Target, a DUF2087 domain-containing protein: MTRQALAGALADEGRRRVFAAVVLGAADPAEVAERAGLPPREVVTALRRLTDVGLLTDADGAYAVDEPRLRDLARTPRPTRPAEAPAETVLRTFVRDGVLVGLPAQRGRRRIVLEHIARRSFAPDTAYPERAVNDALRPWCASGGSDHVTLRRYLVDELLLTRDRGVYRRP

Starting nanobody, numbered sequentially along the chain: QVQLQESGGGLVQPGGSLRLSCAASGTLENILMIGWYRQAPGKERELVASIWRSGRTSYAESVEGRFTISRDNVKNTLYLQMNSLKPEDTAMYYCRDNGSPSWGQGTQVTVSS

Predicted starting complex, target first:
């Protein structure tokens, strides 16, 4: 279990609620569903994911926090991570001369690129009709690796642009 | 950090012309995109025209065919040529590099009989 895998497992609100319920003493999926306020199917999926990453133990359907494993992880020195690139390295990899080479598949790296695009393309306190948003995004897509509609959707999904009745703003 | 200063606004009759200027304190050619924006009283600020380092331009539908954005890299100046001005074009006009932390003072354009 890496620190990144741990953070990823708890990035989802539902999985955080499930983990908290187990921390507070819920042991079986029915108790977890009641405490977390979540549908049973979502709870079963969350418990499996949390067990797979090593946050929980599963003893024949009785779940508990794997406290010894967490303590061991907390004492383990963080290895040098050659795969974790600084933001500047991500931008150099995926942006060349104001054009996207492609969008990163990993959400964290993709968000770095999307934030860069939003800041460089859109002014604060300014209303943009959709045509203006598309015009601003098309140059980023000139290499053909991505399209501006997909890029716009990602920007809205990441809350880097907001949309209300066809008008966009950079929050 | 490049600073931009707007000028060239004024009072003009409908159908008239003005040319706005945006003087840069640094090398304009290094800026990926610069835009002209405007804000009329009681309205939200809007993009009027933009120019990219590549030379590509874009215009708001309301000004297309009447306004022309251009860049002079020798003079380090961005221009907005505004022709066939209408009362609806009355606004405070701003130029902006989106890397800037703030808006400039702007230059007022008033189109009135």
């Amino acid at each position: 279990m890496t620190r990144q895998a741990l953070a990823g497992a708890l990035a989802d609100e539902g999985r955080r609620r499930v983990f908290a319920a187990v921390v507070l003493g819920a042991a079986d999926p029915a108790e977890v569903a009641e405490r977390a306020g979540l549908p049973p199917r979502e709870v079963v999926t969350a418990l499996r994911r949390l067990t797979d990453v090593g946050l929980l133990t599963d003893a024949d359907g009785a779940y508990a926090v794997d406290e010894p494993r967490l303590r061991d992880l907390a004492r383990t020195p963080r290895p040098t991570r050659p795969a974790e690139a600084p933001a500047e390295t991500v931008l150099r990899t995926f942006v060349r001369d104001g054009v996207l080479v492609g969008l990163p598949a990993q959400r964290g790296r993709r968000r770095i690129v999307l934030e860069h695009i939003a800041r460089r393309s859109f002014a604060p306190d300014t209303a943009y009709p959709e045509r203006a948003v598309n015009d601003a995004l098309r140059p980023w897509c000139a290499s053909g690796g991505s399209d501006h509609v997909t890029l716009r959707r990602y920007l809205v999904d990441e809350l880097l642009l907001t949309r209300d009745r066809g008008v966009y703003r950079r929050p | 950090q490049v600073q931009l200063q707007e000028s060239g606004g004024g009072l003009v009759q409908p159908g008239g012309s003005l040319r706005l200027s945006c003087a840069a304190s640094g090398t304009l050619e290094n800026i990926l995109m610069i835009g002209w924006y405007r804000q009329a009283p009681g309205k939200e600020r809007e993009l009027v025209a933009s120019i990219w380092r590549s030379g590509r331009t874009s215009y708001a539908e309301s000004v297309e065919g009447r306004f022309t954005i251009s860049r002079d890299n020798v003079k380090n100046t961005l221009y907005l040529q505004m022709n066939s001005l209408k009362p609806e074009d009355t606004a405070m006009y701003y130029c902006r590099d989106n890397g800037s932390p703030s808006w400039g003072q702007g230059t007022q354009v008033t189109v009135s009989s």

All structures and outcomes below are computed predictions, and none rests on a measurement.

## Mutant 1

The Leu32→Tyr + Thr57→Ile change is predicted to hurt considerably. In CDR1, Leu32 lies against target Gly98, Arg120 and Trp140. Tyrosine adds a hydrogen bond to the Gly98 backbone but gives up Arg120, perhaps because placing the hydroxyl shifts the ring. Binder position 57, in CDR2, makes no lasting contact in either form, although an indirect effect is possible.

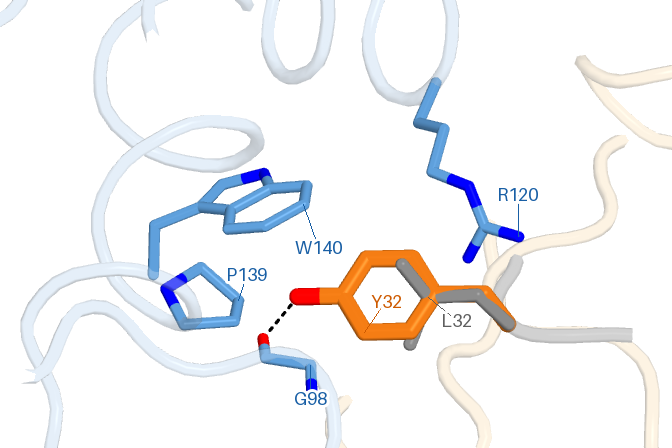
Leu32→Tyr, with the old side chain in gray, the new one in orange, and target Gly98, Arg120, Pro139 and Trp140 in blue. Only one of the repeated predictions is pictured each time, with dashes for its possible hydrogen bonds; the text follows the consensus of the predictions, so the two can differ.

## Mutant 2

Leu32→Phe + Arg56→Tyr makes the nanobody bind better in the model. Phe32 retains target Gly98, Arg120 and Trp140 while offering them a broader nonpolar face. In CDR2, Tyr56 rests on target Pro139 as arginine does and adds a hydrogen bond to the target Asp135 backbone, while binder Ser58 loses its bond to that aspartate. Either ring could account for the gain, and both enter the parent sequence.

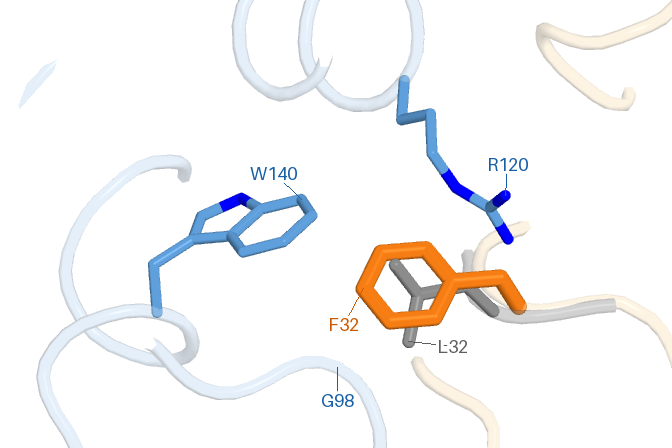
Leu32→Phe beside target Gly98, Arg120 and Trp140.

## Mutant 3

The Tyr56→Met + Arg96→Leu mutant looks like a step backward in the prediction. Met56 keeps target Pro139 but lacks the hydroxyl to bond with the Asp135 backbone, a plausible cost. In CDR3, position 96 moves from target Pro124 to Ala123. New hydrogen bonds from binder Tyr37 and Ser58 to target Tyr128 and Asp135, respectively, do not appear to compensate.

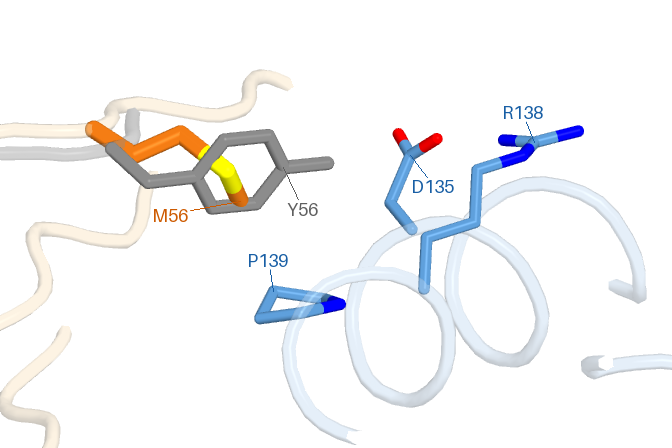
Tyr56→Met beside target Asp135, Arg138 and Pro139.

## Mutant 4

The Phe32→Val + Tyr56→Met change seems to weaken predicted binding severely. No reliable binding arrangement emerges, so the new contacts are unknown. Valine is probably too short to cover target Gly98, Arg120 and Trp140 as phenylalanine does, and the binder loses the Tyr56 hydroxyl at the same time.

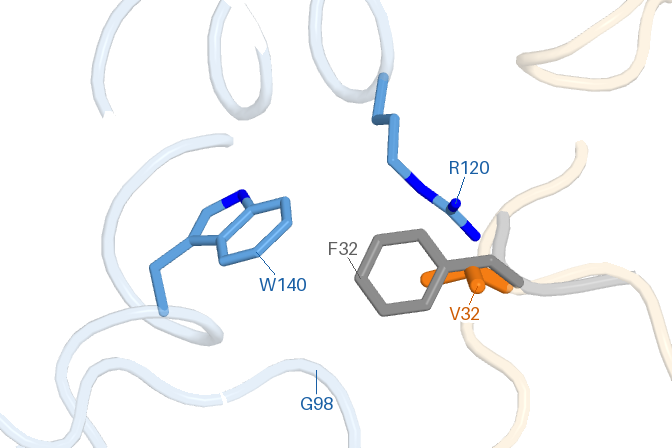
Phe32→Val laid onto the parent pose, with target Gly98, Arg120 and Trp140.

## Mutant 5

Trp52→Leu + Asn98→Met makes predicted binding much worse. In the parent sequence, CDR2 Trp52 covers target Ala136 and Pro139, and CDR3 Asn98 hydrogen-bonds to the target Arg120 backbone. The mutant cannot be placed with confidence. Loss of the broad indole ring, the polar amide or both may be responsible.

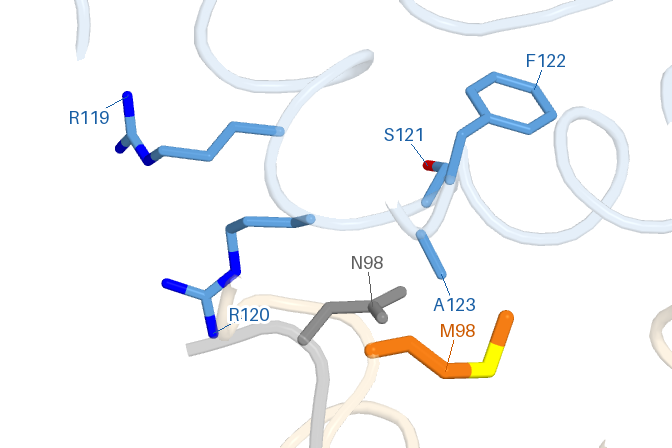
Asn98→Met laid onto the parent pose, with target Arg119 through Ala123.

## Mutant 6

The Met33→Asn + Ser58→Asn mutant looks like an improvement in the model. In CDR1, Met33 leans on target Ser121, whereas Asn33 only grazes target Arg120. Asn58 in CDR2 sits against target Asp135, as serine does. Elsewhere, binder Glu61 gains a salt bridge with target Arg131, and binder Asn98 loses its bond to the Arg120 backbone. The salt bridge may contribute, but contacts at the substituted positions explain little. Both asparagines join the parent sequence.

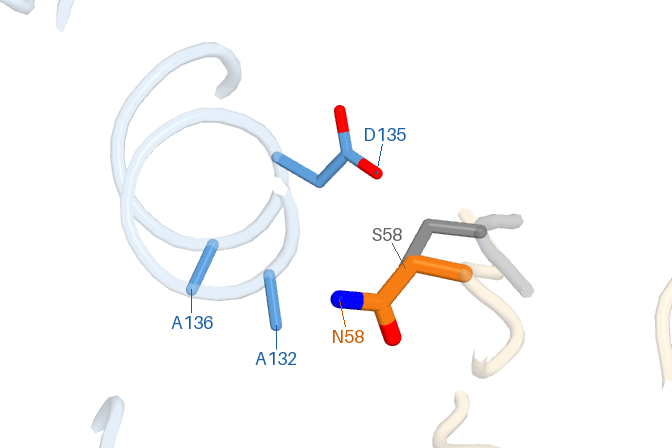
Ser58→Asn beside target Ala132, Asp135 and Ala136.

## Mutant 7

The Trp52→Ile + Asn98→Tyr change is computed to hurt badly, and the nanobody adopts a different pose. Binder position 52 leaves target Ala136 and Pro139 for Tyr128. Tyr98 settles on target Ala123 and Pro124, replacing the asparagine's faint contacts along Arg119 to Ala123. Tryptophan may be needed to hold the original orientation, although its replacement is again coupled to one at position 98.

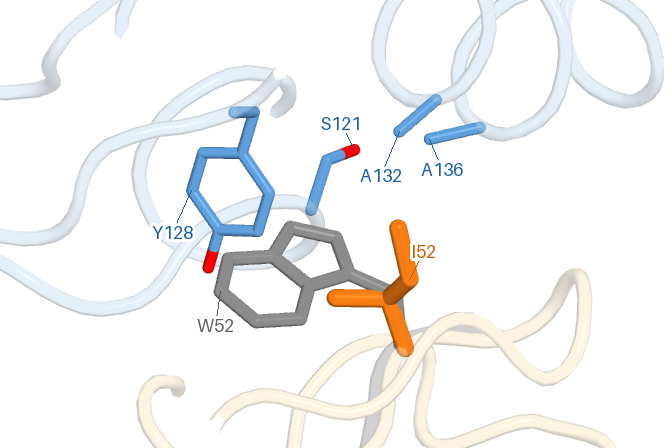
Trp52→Ile with the parent binder laid onto the new pose, near target Ser121, Tyr128, Ala132 and Ala136.

## Mutant 8

Asn33→Ala + Tyr56→Arg makes modelled binding far worse, leaving no dependable pose. Restoring arginine removes the tyrosine that meets target Asp135 and Pro139, and alanine removes a polar group near target Arg120. Because the starting nanobody docks with Arg56, that residue alone is unlikely to explain the missing pose.

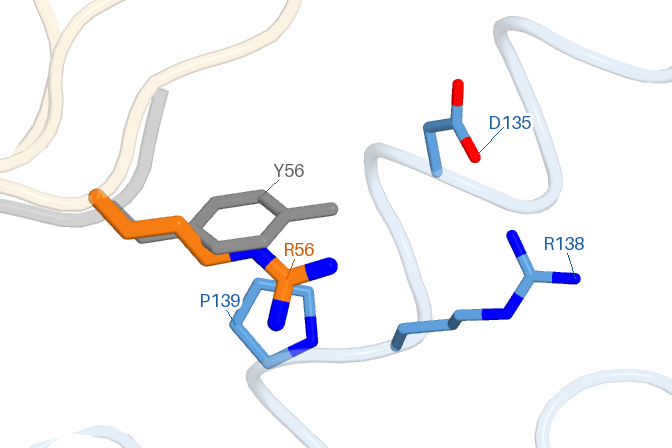
Tyr56→Arg laid onto the parent pose, with target Asp135, Arg138 and Pro139.

## Mutant 9

The Arg96→Leu + Gly99→Ala mutant is a predicted step forward. Leu96 exchanges target Pro124 for Ala123, and Ala99 brushes target Arg119, where glycine has no stable contact. Binder Asn33 gains a hydrogen bond to the target Arg120 backbone, and binder Pro101 now meets target Pro124. A less charged, less flexible CDR3 may fit this stretch better. Leu96 also occurs in the unfavorable mutant 3, so it does not guarantee a gain. Both substitutions pass into the parent sequence.

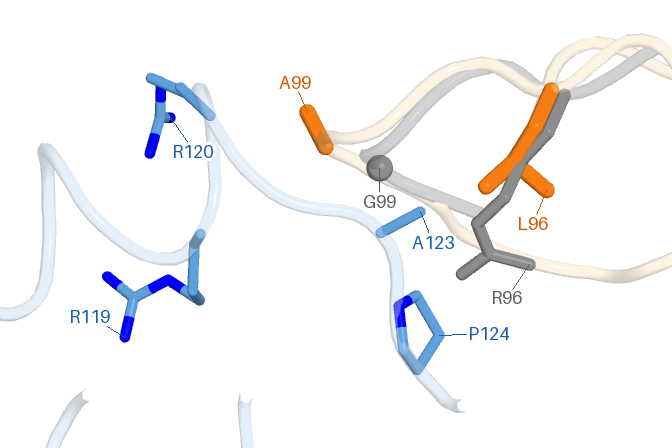
Arg96→Leu + Gly99→Ala beside target Arg119, Arg120, Ala123 and Pro124.

## Mutant 10

The Phe32→Ile + Asn58→His change appears to reduce predicted binding sharply. Ile32 holds target Arg120 but no longer reaches Gly98 or Trp140. His58 adds contact with target Ala132 and a hydrogen bond to Asp135, while binder Glu61 stops lying against target Arg131. The losses, particularly in CDR1, probably outweigh what histidine adds.

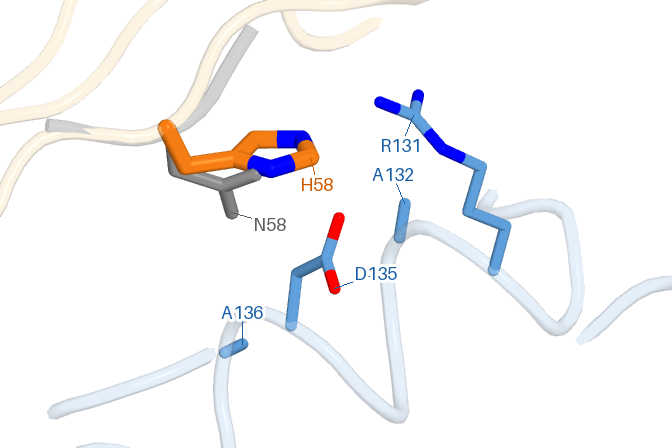
Asn58→His beside target Arg131, Ala132, Asp135 and Ala136.

## Mutant 11

Phe32→Met + Trp52→Pro is expected to make the nanobody bind much more poorly. Met32 only skims target Gly98 and Arg120 and loses Trp140, while Pro52 keeps neither target Ala136 nor Pro139. Two aromatic surfaces disappear together, and proline may also distort CDR2, so the penalty cannot be divided between them.

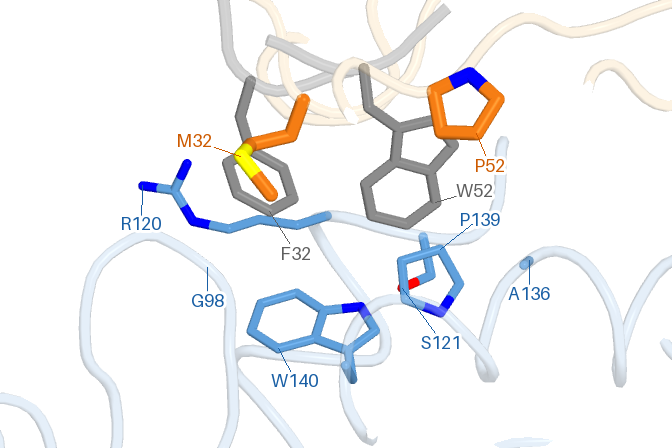
Phe32→Met + Trp52→Pro with target Gly98, Arg120, Ala136, Pro139 and Trp140.

## Mutant 12

The Asn33→Ile + Asn98→Pro mutant looks about even with the parent sequence in the model. Ile33 replaces a hydrogen bond to the target Arg120 backbone with simple packing. Pro98 gives up target Ala123 and the bond to the Ser121 backbone, but gains Phe122 and a backbone hydrogen bond to Arg170. Binder Ala99 also pairs its backbone with that of target Arg119. Gains and losses seem to cancel, and neither substitution is kept.

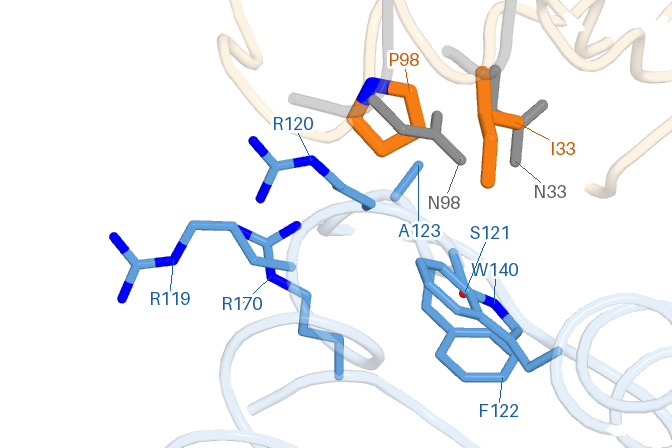
Asn33→Ile + Asn98→Pro with target Arg119 through Ala123, Trp140 and Arg170.

## Mutant 13

The Phe32→Ile + Leu96→Ile change is predicted to do substantial harm. As in mutant 10, Ile32 loses target Gly98 and Trp140. Ile96 scarcely reaches target Ala123, although binder Tyr37 gains a hydrogen bond to target Tyr128. Both substitutions preserve hydrophobicity, which suggests that side-chain reach and shape matter here.

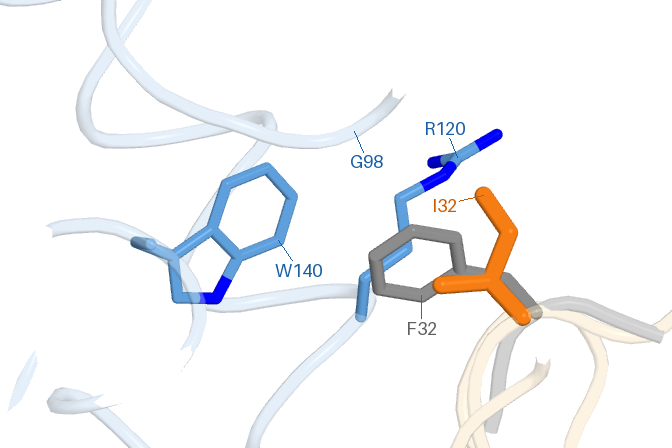
Phe32→Ile beside target Gly98, Arg120 and Trp140.

## Mutant 14

Asn33→His + Leu96→Ile makes computed binding worse. His33 preserves the bond to the target Arg120 backbone and adds contact with Ser121, whereas Ile96 comes away from target Ala123. The visible loss is thus at binder position 96, where branching close to the backbone may fit poorly, though a cost from histidine cannot be excluded.

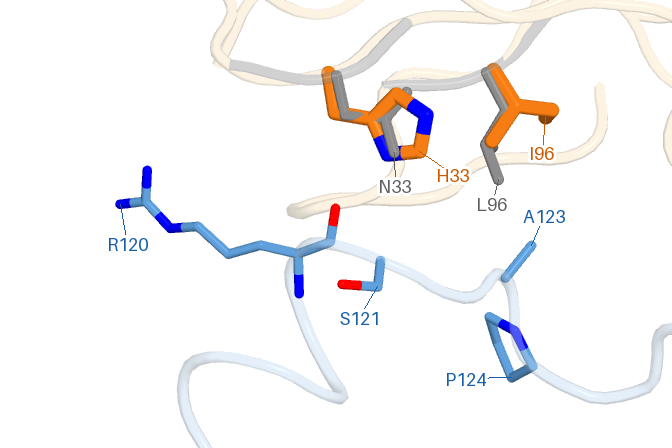
Asn33→His + Leu96→Ile beside target Arg120, Ser121, Ala123 and Pro124.

## Mutant 15

The Asn98→Gln + Pro101→Leu mutant looks like a setback in the prediction. The longer Gln98 spans target Arg120 through Ala123 and moves its hydrogen bond from the backbone of Ser121 to that of Phe122. Leu101 loses target Pro124. Proline's contact and its restraint on CDR3 may be worth more than glutamine's added reach.

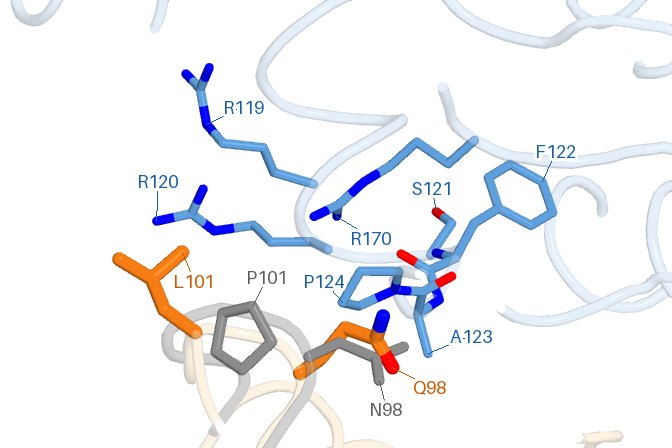
Asn98→Gln + Pro101→Leu with target Arg119 through Pro124 and Arg170.

## Mutant 16

The Asn33→Arg + Leu96→Phe change seems to hurt modelled binding greatly. Arg33 bonds to the backbone of target Ser121 instead of Arg120 and extends to Ala136. Phe96 covers target Ala123 and Pro124, while binder Pro101 loses its place on Pro124. These contacts do not explain so large a drop. Crowding, or a positive charge near target Arg120, may contribute.

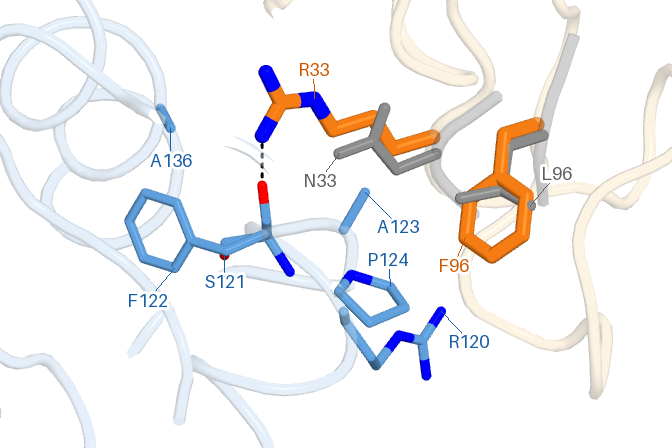
Asn33→Arg + Leu96→Phe with target Arg120 through Pro124 and Ala136.

## Mutant 17

Asn33→Phe + Pro101→Glu makes predicted binding far weaker. Phe33 loses the bond to the target Arg120 backbone and makes only glancing contact there and at Ser121. Glu101 trades target Pro124 for salt bridges with Arg119 and Arg170, and binder Tyr56 loses its bond to the target Asp135 backbone. Charged groups must shed water to pair, so the bridges may return too little to cover these losses.

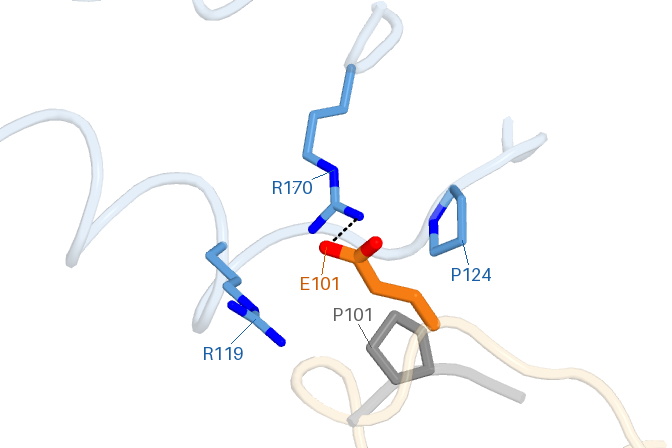
Pro101→Glu beside target Arg119, Pro124 and Arg170.

## Mutant 18

The Tyr56→Phe + Asn98→Pro mutant looks essentially neutral in the model. Phe56 stays on target Pro139 but loses the bond to the Asp135 backbone, which binder Asn58 now supplies. Pro98 shifts its packing from target Arg120 and Ala123 to Ser121 and Phe122. As in mutant 12, the bond to target Ser121 gives way to backbone bonds from binder Pro98 and Ala99 to target Arg170 and Arg119. The tyrosine hydroxyl appears dispensable in this setting, but the parent sequence is retained.

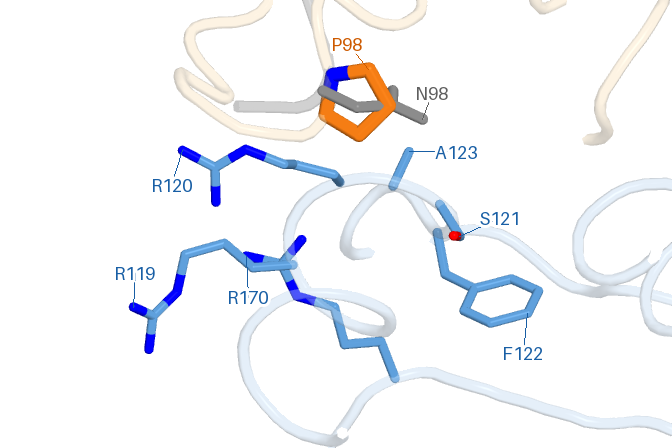
Asn98→Pro with target Arg119 through Ala123 and Arg170.

## Final design and target preferences

The best design is mutant 9, which carries Leu32→Phe + Met33→Asn + Arg56→Tyr + Ser58→Asn + Arg96→Leu + Gly99→Ala. It is predicted to be far better than the starting nanobody, and its interface is modelled with confidence.

Final sequence: QVQLQESGGGLVQPGGSLRLSCAASGTLENIFNIGWYRQAPGKERELVASIWRSGYTNYAESVEGRFTISRDNVKNTLYLQMNSLKPEDTAMYYCLDNASPSWGQGTQVTVSS

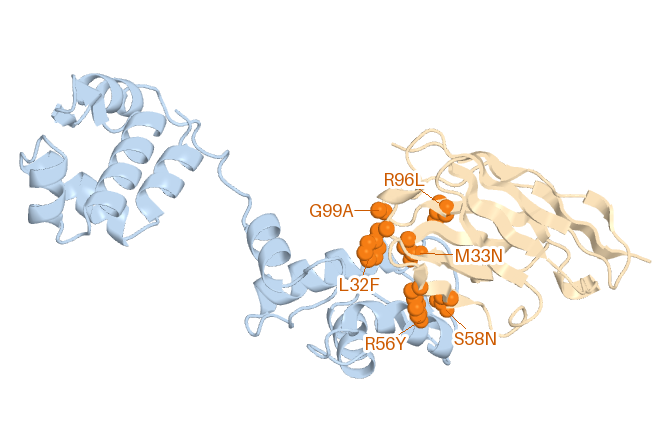
The final complex, with the target in pale blue, the binder in pale orange and side chains that differ from the start as orange spheres.

Because substitutions come in pairs, the preferences at single positions are inferences. The predictions favor three aromatic side chains on the binder: Phe32 against target Gly98, Arg120 and Trp140, Trp52 over target Ala136 and Pro139, and tyrosine or possibly phenylalanine at 56 on target Pro139. They also favor compact polar residues at binder positions 33 and 58, facing the target Arg120 backbone and Asp135. In CDR3, Leu96 and Pro101 suit the nonpolar target pair Ala123 and Pro124, while position 98 accepts asparagine or, in the pairs tested, proline.

The unmodified framework supplies the rest of the modelled interface. Binder Tyr37, Leu47 and Trp103 lie along the target loop from Ala123 to Tyr128, and binder Arg45 pairs its backbone with target Ala127. Among the binder's acidic residues, Glu44 meets target Arg169, and Glu61 and Glu64 meet target Arg131.

The predictions disfavor mutants that replace the rings at binder positions 32, 52 or 56 with nonaromatic side chains. They also disfavor those with tyrosine at 32, arginine or phenylalanine at 33, isoleucine or phenylalanine at 96, or a replacement for Pro101. Overall, they favor preserving close nonpolar fit over trading it for an extra hydrogen bond or salt bridge.